# Side-chain swaps in a nanobody against a CobW/HypB/UreG nucleotide-binding domain-containing protein

Target sequence, possibly one domain of the protein: MYYKRFSVGGVANVTTLDAGLVSLVEEKVHIDAIFIMTNVWADNVIEGWIGNERVLELTDFIIITNDDLVTNPRTTTQLIEIPINLDIPAGQIFKIGIRCGAAASNILGSYNYTKLP

Starting nanobody: QVQLQESGGGLEQAGDSLRLSCAASGLTSSNYIMGWFRQAPGKEREFVAYIFSRNGYAYYTNSVKGRFTISRDNAKNTVYLQMNSLKPEDTAVYYCARSDNFIGIRYAESYQYWGQGTQVTVSS

Modelled complex:
Amino acid sequence: MYYKRFSVGGVANVTTLDAGLVSLVEEKVHIDAIFIMTNVWADNVIEGWIGNERVLELTDFIIITNDDLVTNPRTTTQLIEIPINLDIPAGQIFKIGIRCGAAASNILGSYNYTKLP
Amino acid sequence: QVQLQESGGGLEQAGDSLRLSCAASGLTSSNYIMGWFRQAPGKEREFVAYIFSRNGYAYYTNSVKGRFTISRDNAKNTVYLQMNSLKPEDTAVYYCARSDNFIGIRYAESYQYWGQGTQVTVSS
Repeated sequence: MYYKRFSVGGVANVTTLDAGLVSLVEEKVHIDAIFIMTNVWADNVIEGWIGNERVLELTDFIIITNDDLVTNPRTTTQLIEIPINLDIPAGQIFKIGIRCGAAASNILGSYNYTKLP
Repeated sequence: QVQLQESGGGLEQAGDSLRLSCAASGLTSSNYIMGWFRQAPGKEREFVAYIFSRNGYAYYTNSVKGRFTISRDNAKNTVYLQMNSLKPEDTAVYYCARSDNFIGIRYAESYQYWGQGTQVTVSS
């Protein structure tokens, strides 16, 4: 199991993407999951892209634990696992990112992956 | 092995309410999506709603938002779809489904486990 960290500073009203997890012909990768947190839950959209195709579209509320809704809704202290279980096609890049509304938010975490033969 | 069984379908009049249940067994993970889909005669399966197992966050297709509520009872391993203000357009076979990943969770092709379906018929 390998990982690659990401840190994405979101920008208001646009999508901001990480550089991504690269799958090469000579070293193809299977992405097992992302582990992710945000600094603010604002109904922003967590996106995942391969090429020009958006393959992941989740509200940032999905990464809130049950207890976070009661204590401090604008802060998280835990990385949340989002299972992906996808072979990234050779020569493609899986990019995580965030589409923000009027208020910018950041995401950070890791791609967790395995190398394919 | 995950097994899903829907119940609660029936014949209703427009404006009525109905609650569907999806009993699940064989669950081996705490981090999954449960979804409801429906299929009207001659149409493709249509996404209705999903719920995230970990925190209960729910998402709805626009045509049912405000009328339908997806919920769960973890003690019974059961997911519910409460359908209020039923319309004839809601007539379909309703399917419960589960996915162990989050790719394309609004598309039927992305779900690995399915129930057999329960018929809901709404007359005007």

The site consisted mostly of target strands, around Val55–Ile64 and Ile80–Leu86. The nanobody's CDR3 made backbone hydrogen bonds to target Val55 and Pro83 and a salt bridge to target Glu57. CDR2 lay against target Thr59, Phe61, Ile62 and Ile64, while CDR1 reached target Glu81 and Pro83.

All structures and binding changes here were computed, not measured at the bench. Residues belong to the nanobody unless labelled as the target's.

## Arg54Lys/Ile103Gly

Arg54 in CDR2 grazed target Gln78, Ile80 and Glu81, while Ile103 in CDR3 rested on target Val55, Leu56 and Ile84. The mutant was predicted to be a weaker binder than the starting design. It had no reliable pose; losing isoleucine's hydrophobic bulk is a plausible cause, though the swaps were not separated.

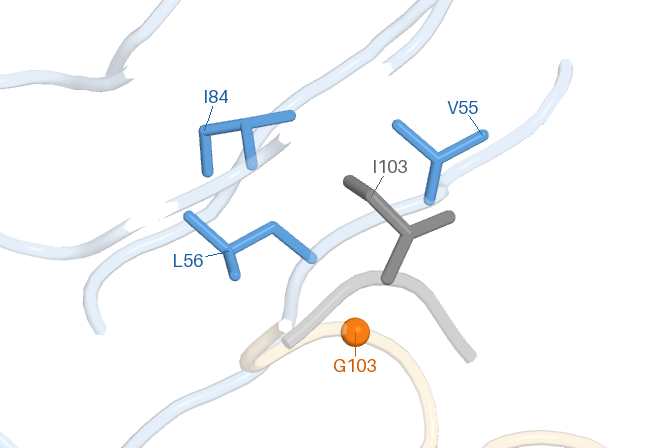
Ile103Gly, with the old side chain gray, the new residue orange, and target Val55, Leu56 and Ile84 blue. Each close-up shows one of several predicted models, with close polar atoms joined by dashes; the text counts only contacts that most of the models share.

## Phe52Leu

Phe52 in CDR2 leaned on target Ile62. With leucine, predicted affinity sank below that of the starting design. No dependable pose emerged, hinting that a smaller aliphatic group could not replace the ring.

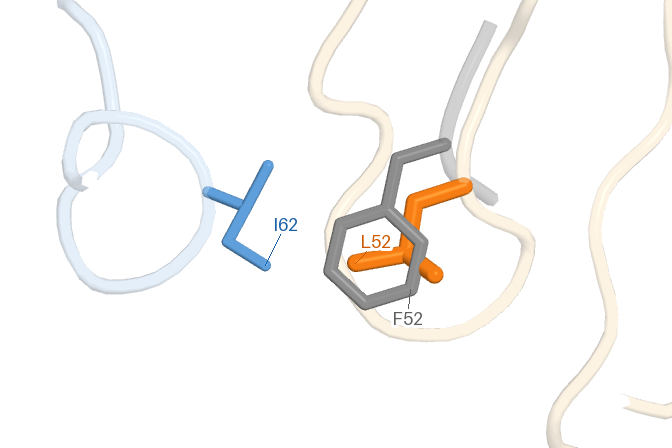
Phe52Leu beside target Ile62.

## Phe102Ala

Phe102 in CDR3 contacted target Leu58, Ile62, Ile82 and Pro83, bonding backbone to backbone with the proline. Alanine enhanced modelled engagement, and this mutant became the best design so far.

The backbone bond survived without the packing. Arg54 gained a salt bridge to target Glu81, while Asn31 and Asn55 lost hydrogen bonds to the backbones of target Glu81 and Ile64, respectively. The ring may have crowded this spot.

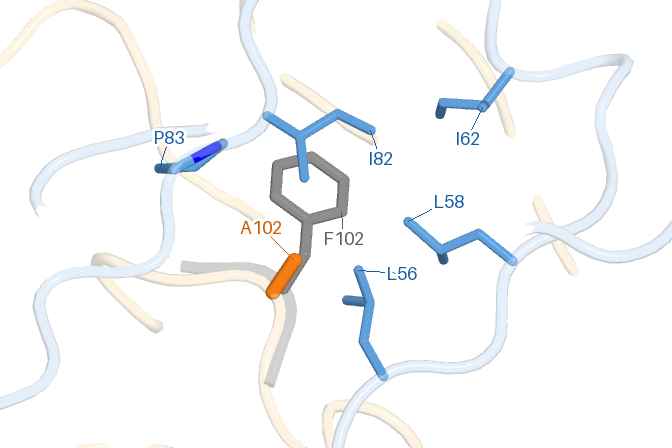
Phe102Ala among target Leu58, Ile62, Ile82 and Pro83.

## Phe52Gln

Phe52 still lay against target Ile62. The glutamine mutant was predicted to be a far weaker binder than the best design so far. It could not be placed confidently, and a polar amide probably suits this greasy surface poorly.

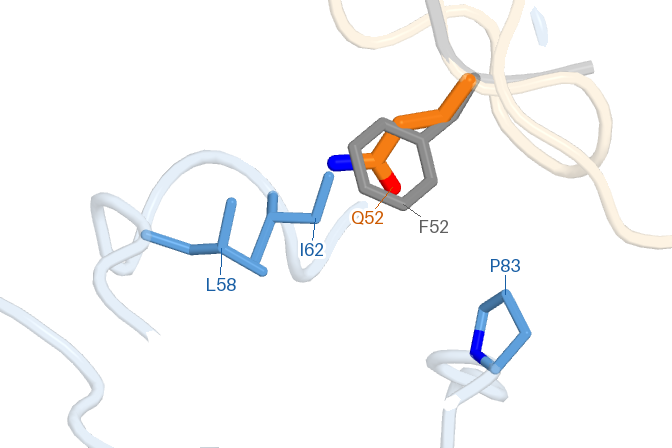
Phe52Gln, laid onto the earlier pose, near target Leu58, Ile62 and Pro83.

## Asn55Tyr/Gly104Ser

Asn55 in CDR2 hydrogen-bonded to the backbone of target Ile62, and Gly104 in CDR3 only brushed target Val55. Computed affinity rose, and both swaps were carried forward.

Tyr55 lay against target Ile80 and Glu81 and bonded to the latter's backbone, while Ser104 made a backbone-to-backbone bond with target Val55. Asn31 shifted its bond from the side chain of target Glu81 to its backbone. Either swap could have contributed.

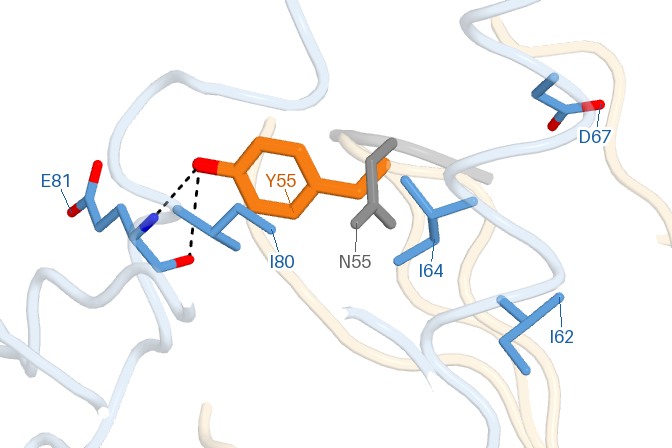
Asn55Tyr with target Ile62, Ile64, Ile80 and Glu81.

## Tyr55Asn/Ile103Val

Tyr55 covered target Ile80 and Glu81, and Ile103 sat against target Val55, Ile84 and Leu86. The swaps impaired predicted engagement. Val103 kept the same partners, but Asn55 returned to target Ile62 and Ile64, and Asn31 lost its bond to the target backbone. This suggests the tyrosine mattered, although valine's shorter reach may also have cost something.

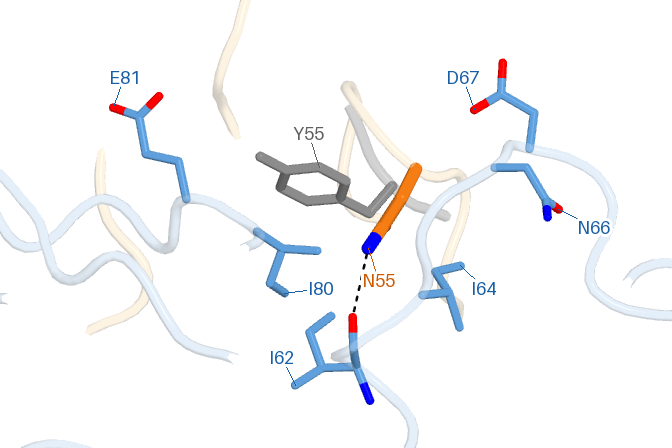
Tyr55Asn with target Ile62, Ile64, Ile80 and Glu81.

## Asn31Tyr/Ile103Met

Asn31 in CDR1 bonded to the backbone of target Glu81 and touched target Pro83; Ile103 met target Val55, Ile84 and Leu86. This mutant was modelled as a weaker binder than the best design so far. Those contacts all persisted, and Tyr31 added packing against target Glu81, so the contacts do not explain the decline.

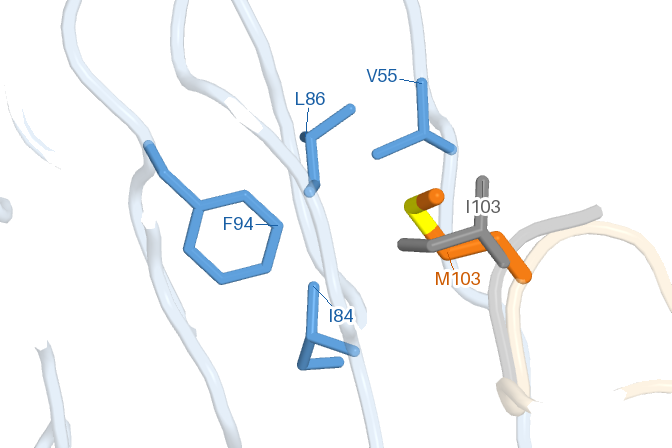
Ile103Met among target Val55, Ile84, Leu86 and Phe94.

## Phe52Ile

By now Phe52 rested on target Leu58. With isoleucine, expected affinity fell far below that of the best design so far. Ile52 still reached that leucine, but Tyr55 lost its packing against target Glu81. Taken with the leucine and glutamine mutants, this implies a need for the flat ring beyond simple hydrophobicity.

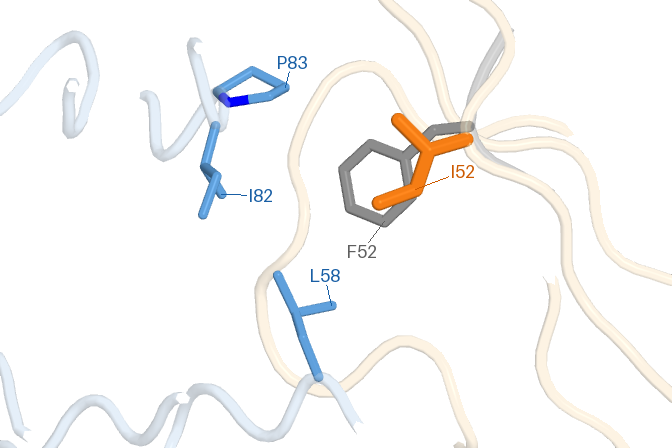
Phe52Ile near target Leu58, Ile82 and Pro83.

## Asn31Gln/Tyr55Val

Asn31 and Tyr55 both bonded to the backbone of target Glu81, with Asn31 also touching target Pro83 and Tyr55 target Ile80. Replacing them impaired computed engagement. Gln31 kept its bond and added packing on target Glu81, whereas Val55 retained only target Ile80. Losing tyrosine's reach and hydroxyl is the likelier cause, though it was not isolated.

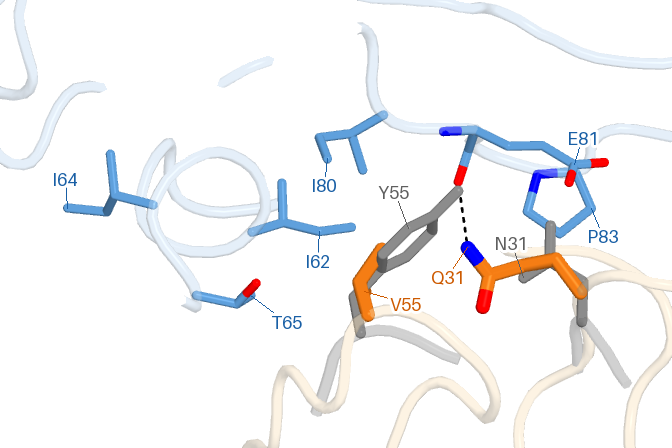
Asn31Gln/Tyr55Val with target Ile80, Glu81 and Pro83.

## Tyr57Lys

Tyr57 in CDR2 lay against target Phe61. The lysine mutant was predicted to bind about as well as the best design so far, and was not kept. Lys57 touched target Ile62 and bonded to the backbone of target Ile64, while Tyr55 lost packing on target Glu81. Gains and losses may have cancelled.

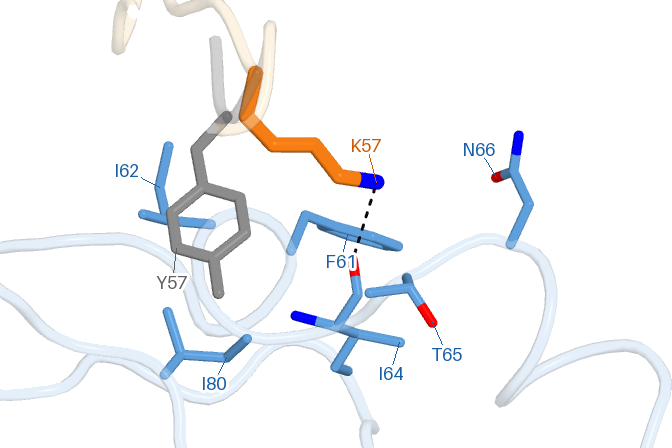
Tyr57Lys near target Phe61, Ile62 and Ile64.

## Ala102Gly

Ala102 shared a backbone hydrogen bond with target Pro83. With glycine, predicted affinity dropped far below that of the best design so far. The bond remained, so the contacts give no explanation. Alanine's methyl may stiffen the loop or fill a small space that phenylalanine overfilled.

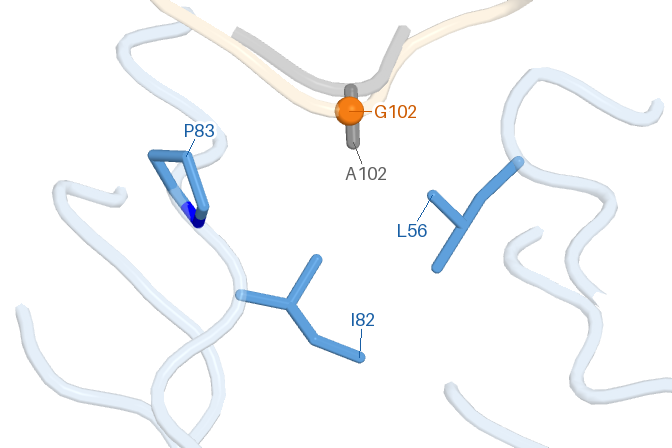
Ala102Gly beside target Leu56, Ile82 and Pro83.

## Asn31Gly

Asn31 bonded to the backbone of target Glu81 and leaned on target Pro83. Glycine impaired modelled engagement. The hydrogen bond vanished and only a glancing contact with the proline remained, suggesting that the amide helped anchor CDR1.

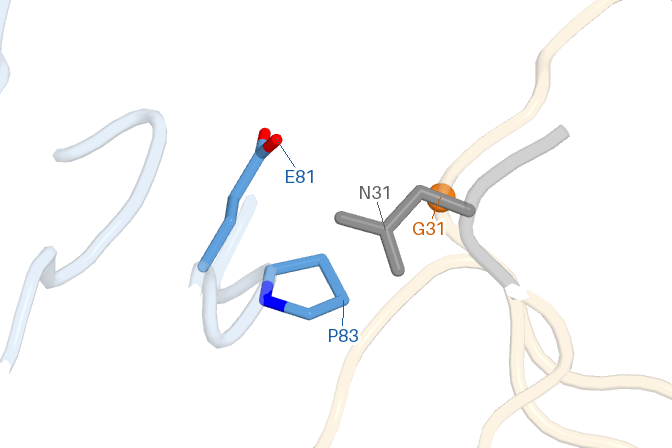
Asn31Gly beside target Glu81 and Pro83.

## Tyr50Trp/Tyr59Leu

In CDR2, Tyr50 skimmed target Glu57 and Leu58, and Tyr59 rested on target Thr59. The mutant was computed to be a weaker binder than the best design so far. Trp50 settled on target Leu58, Phe52 moved from there to target Pro83, and Leu59 scarcely reached target Thr59. Displacement of Phe52 by the larger indole, thinner packing at position 59, or both could be responsible.

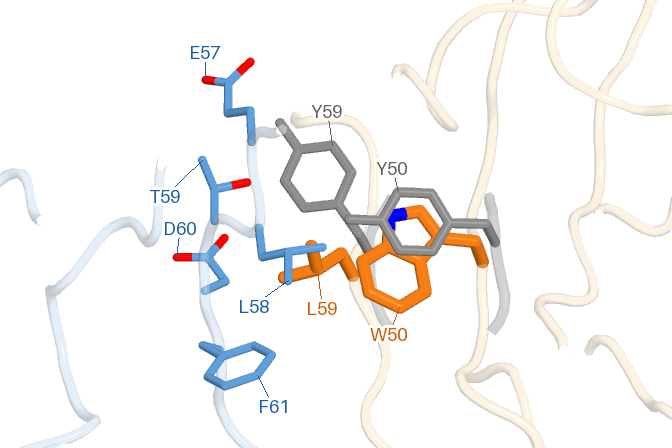
Tyr50Trp/Tyr59Leu along target Glu57, Leu58 and Thr59.

## Asp100Leu/Ala102Glu

In CDR3, the backbones of Asp100 and Ala102 bonded to target Asn85 and Pro83, respectively. Predicted affinity sank far below that of the best design so far. No trustworthy pose was found. Glutamate may have forced a charge into tight, hydrophobic surroundings, though Leu100 could share the blame.

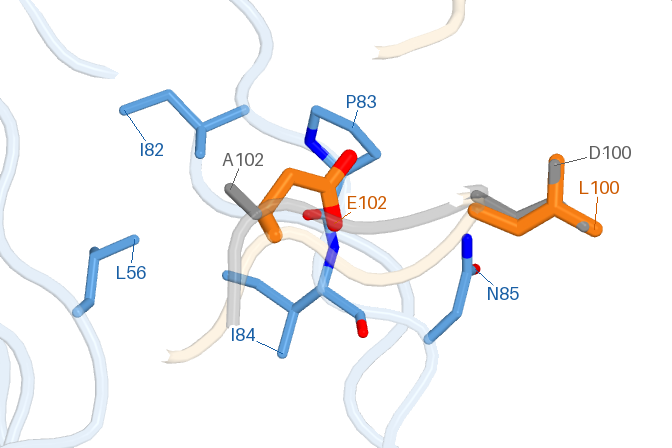
Asp100Leu/Ala102Glu, laid onto the earlier pose, near target Ile82, Pro83 and Asn85.

## Asp100Leu/Arg106Tyr

Asp100 held target Asn85 through its backbone, and Arg106, also in CDR3, formed a salt bridge with target Glu57. These swaps impaired expected engagement. Leu100 kept its bond, while Tyr106 traded the salt bridge for a hydrogen bond to that glutamate's backbone. The lost charge pairing is a likely cause, but an effect of Leu100 cannot be excluded.

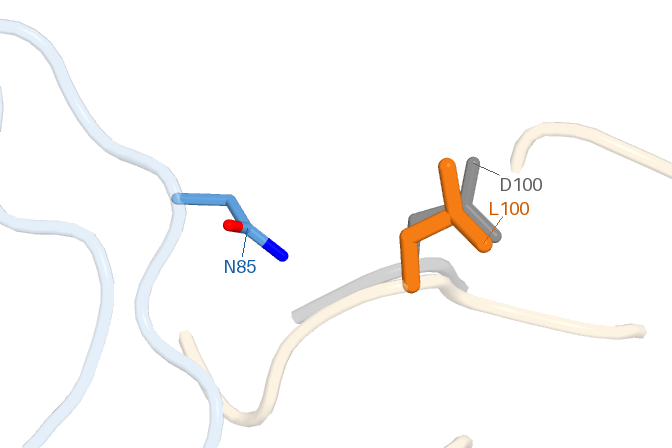
Asp100Leu beside target Asn85.

## Tyr50Asp

Tyr50 made only light contact with target Glu57 and Leu58. The aspartate mutant was predicted to be a far weaker binder than the best design so far. Asp50 had no consistent target contact. Its charge may have repelled target Glu57, or the tyrosine may have supported neighbouring loop residues.

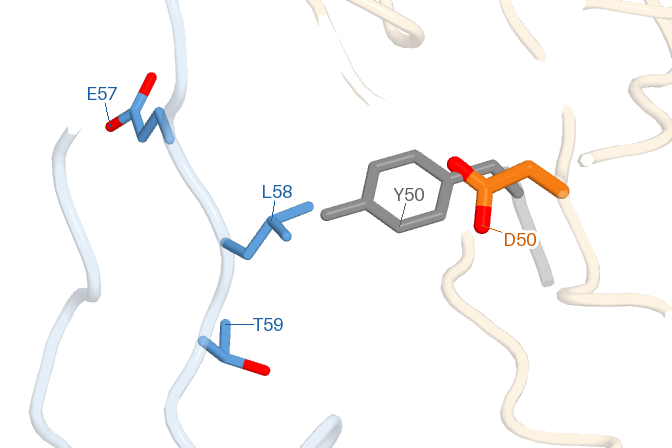
Tyr50Asp near target Glu57, Leu58 and Thr59.

## Asn101Ser/Tyr107Arg

In CDR3, Asn101 touched target Ile84 and bonded to its backbone, while Tyr107 had no lasting target contact. Computed affinity rose far above that of the best design so far, and both swaps were kept.

Ser101 reproduced asparagine's contacts and Arg107 merely grazed target Glu53, so contacts alone do not explain so large a gain. Serine might fit more easily, or arginine might be drawn to the acidic surface.

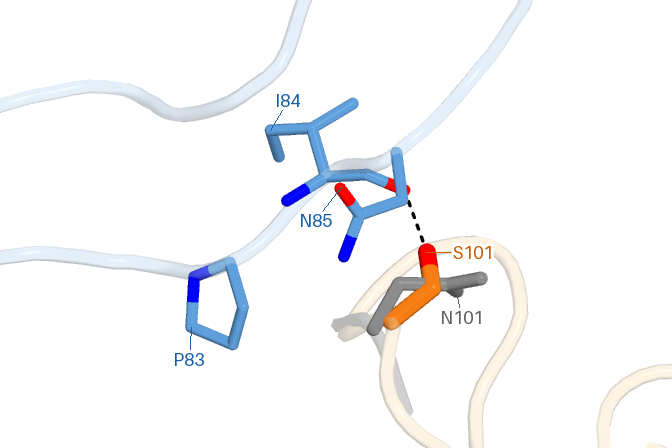
Asn101Ser beside target Pro83, Ile84 and Asn85.

## The resulting design and what the target favors

The best design overall carried Asn55Tyr/Asn101Ser/Phe102Ala/Gly104Ser/Tyr107Arg. Its interface was confidently modelled, and it was predicted to bind far better than the start.

Final sequence: QVQLQESGGGLEQAGDSLRLSCAASGLTSSNYIMGWFRQAPGKEREFVAYIFSRYGYAYYTNSVKGRFTISRDNAKNTVYLQMNSLKPEDTAVYYCARSDSAISIRRAESYQYWGQGTQVTVSS

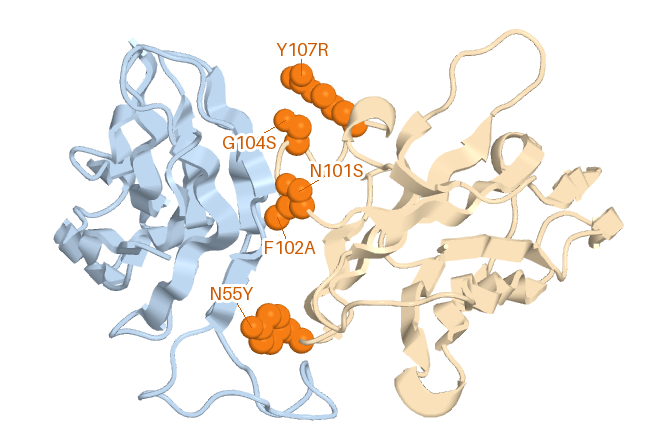
The final complex, with the target pale blue, the nanobody pale orange and the changed side chains as orange spheres.

The predictions favor a CDR3 that hydrogen-bonds through its backbone to target Val55, Pro83 and Asn85. Position 102 did best with alanine, ahead of both phenylalanine and glycine. Hydrophobic Ile103 covered target Val55, Ile84 and Leu86, and Arg54 and Arg106 paired with target Glu81 and Glu57. Ser101, Ser104 and Arg107 are supported only as members of paired swaps.

Elsewhere, they favor aromatic side chains in CDR2: Phe52 against target Leu58 and Phe61, Tyr55 reaching target Ile80 and Glu81, and Tyr50 despite its light contact. Position 57 tolerated lysine, and a small amide suited position 31. They argue against removing the ring at 52, placing glycine at 31 or 102, and introducing an acid at 50 or, less certainly, at 102.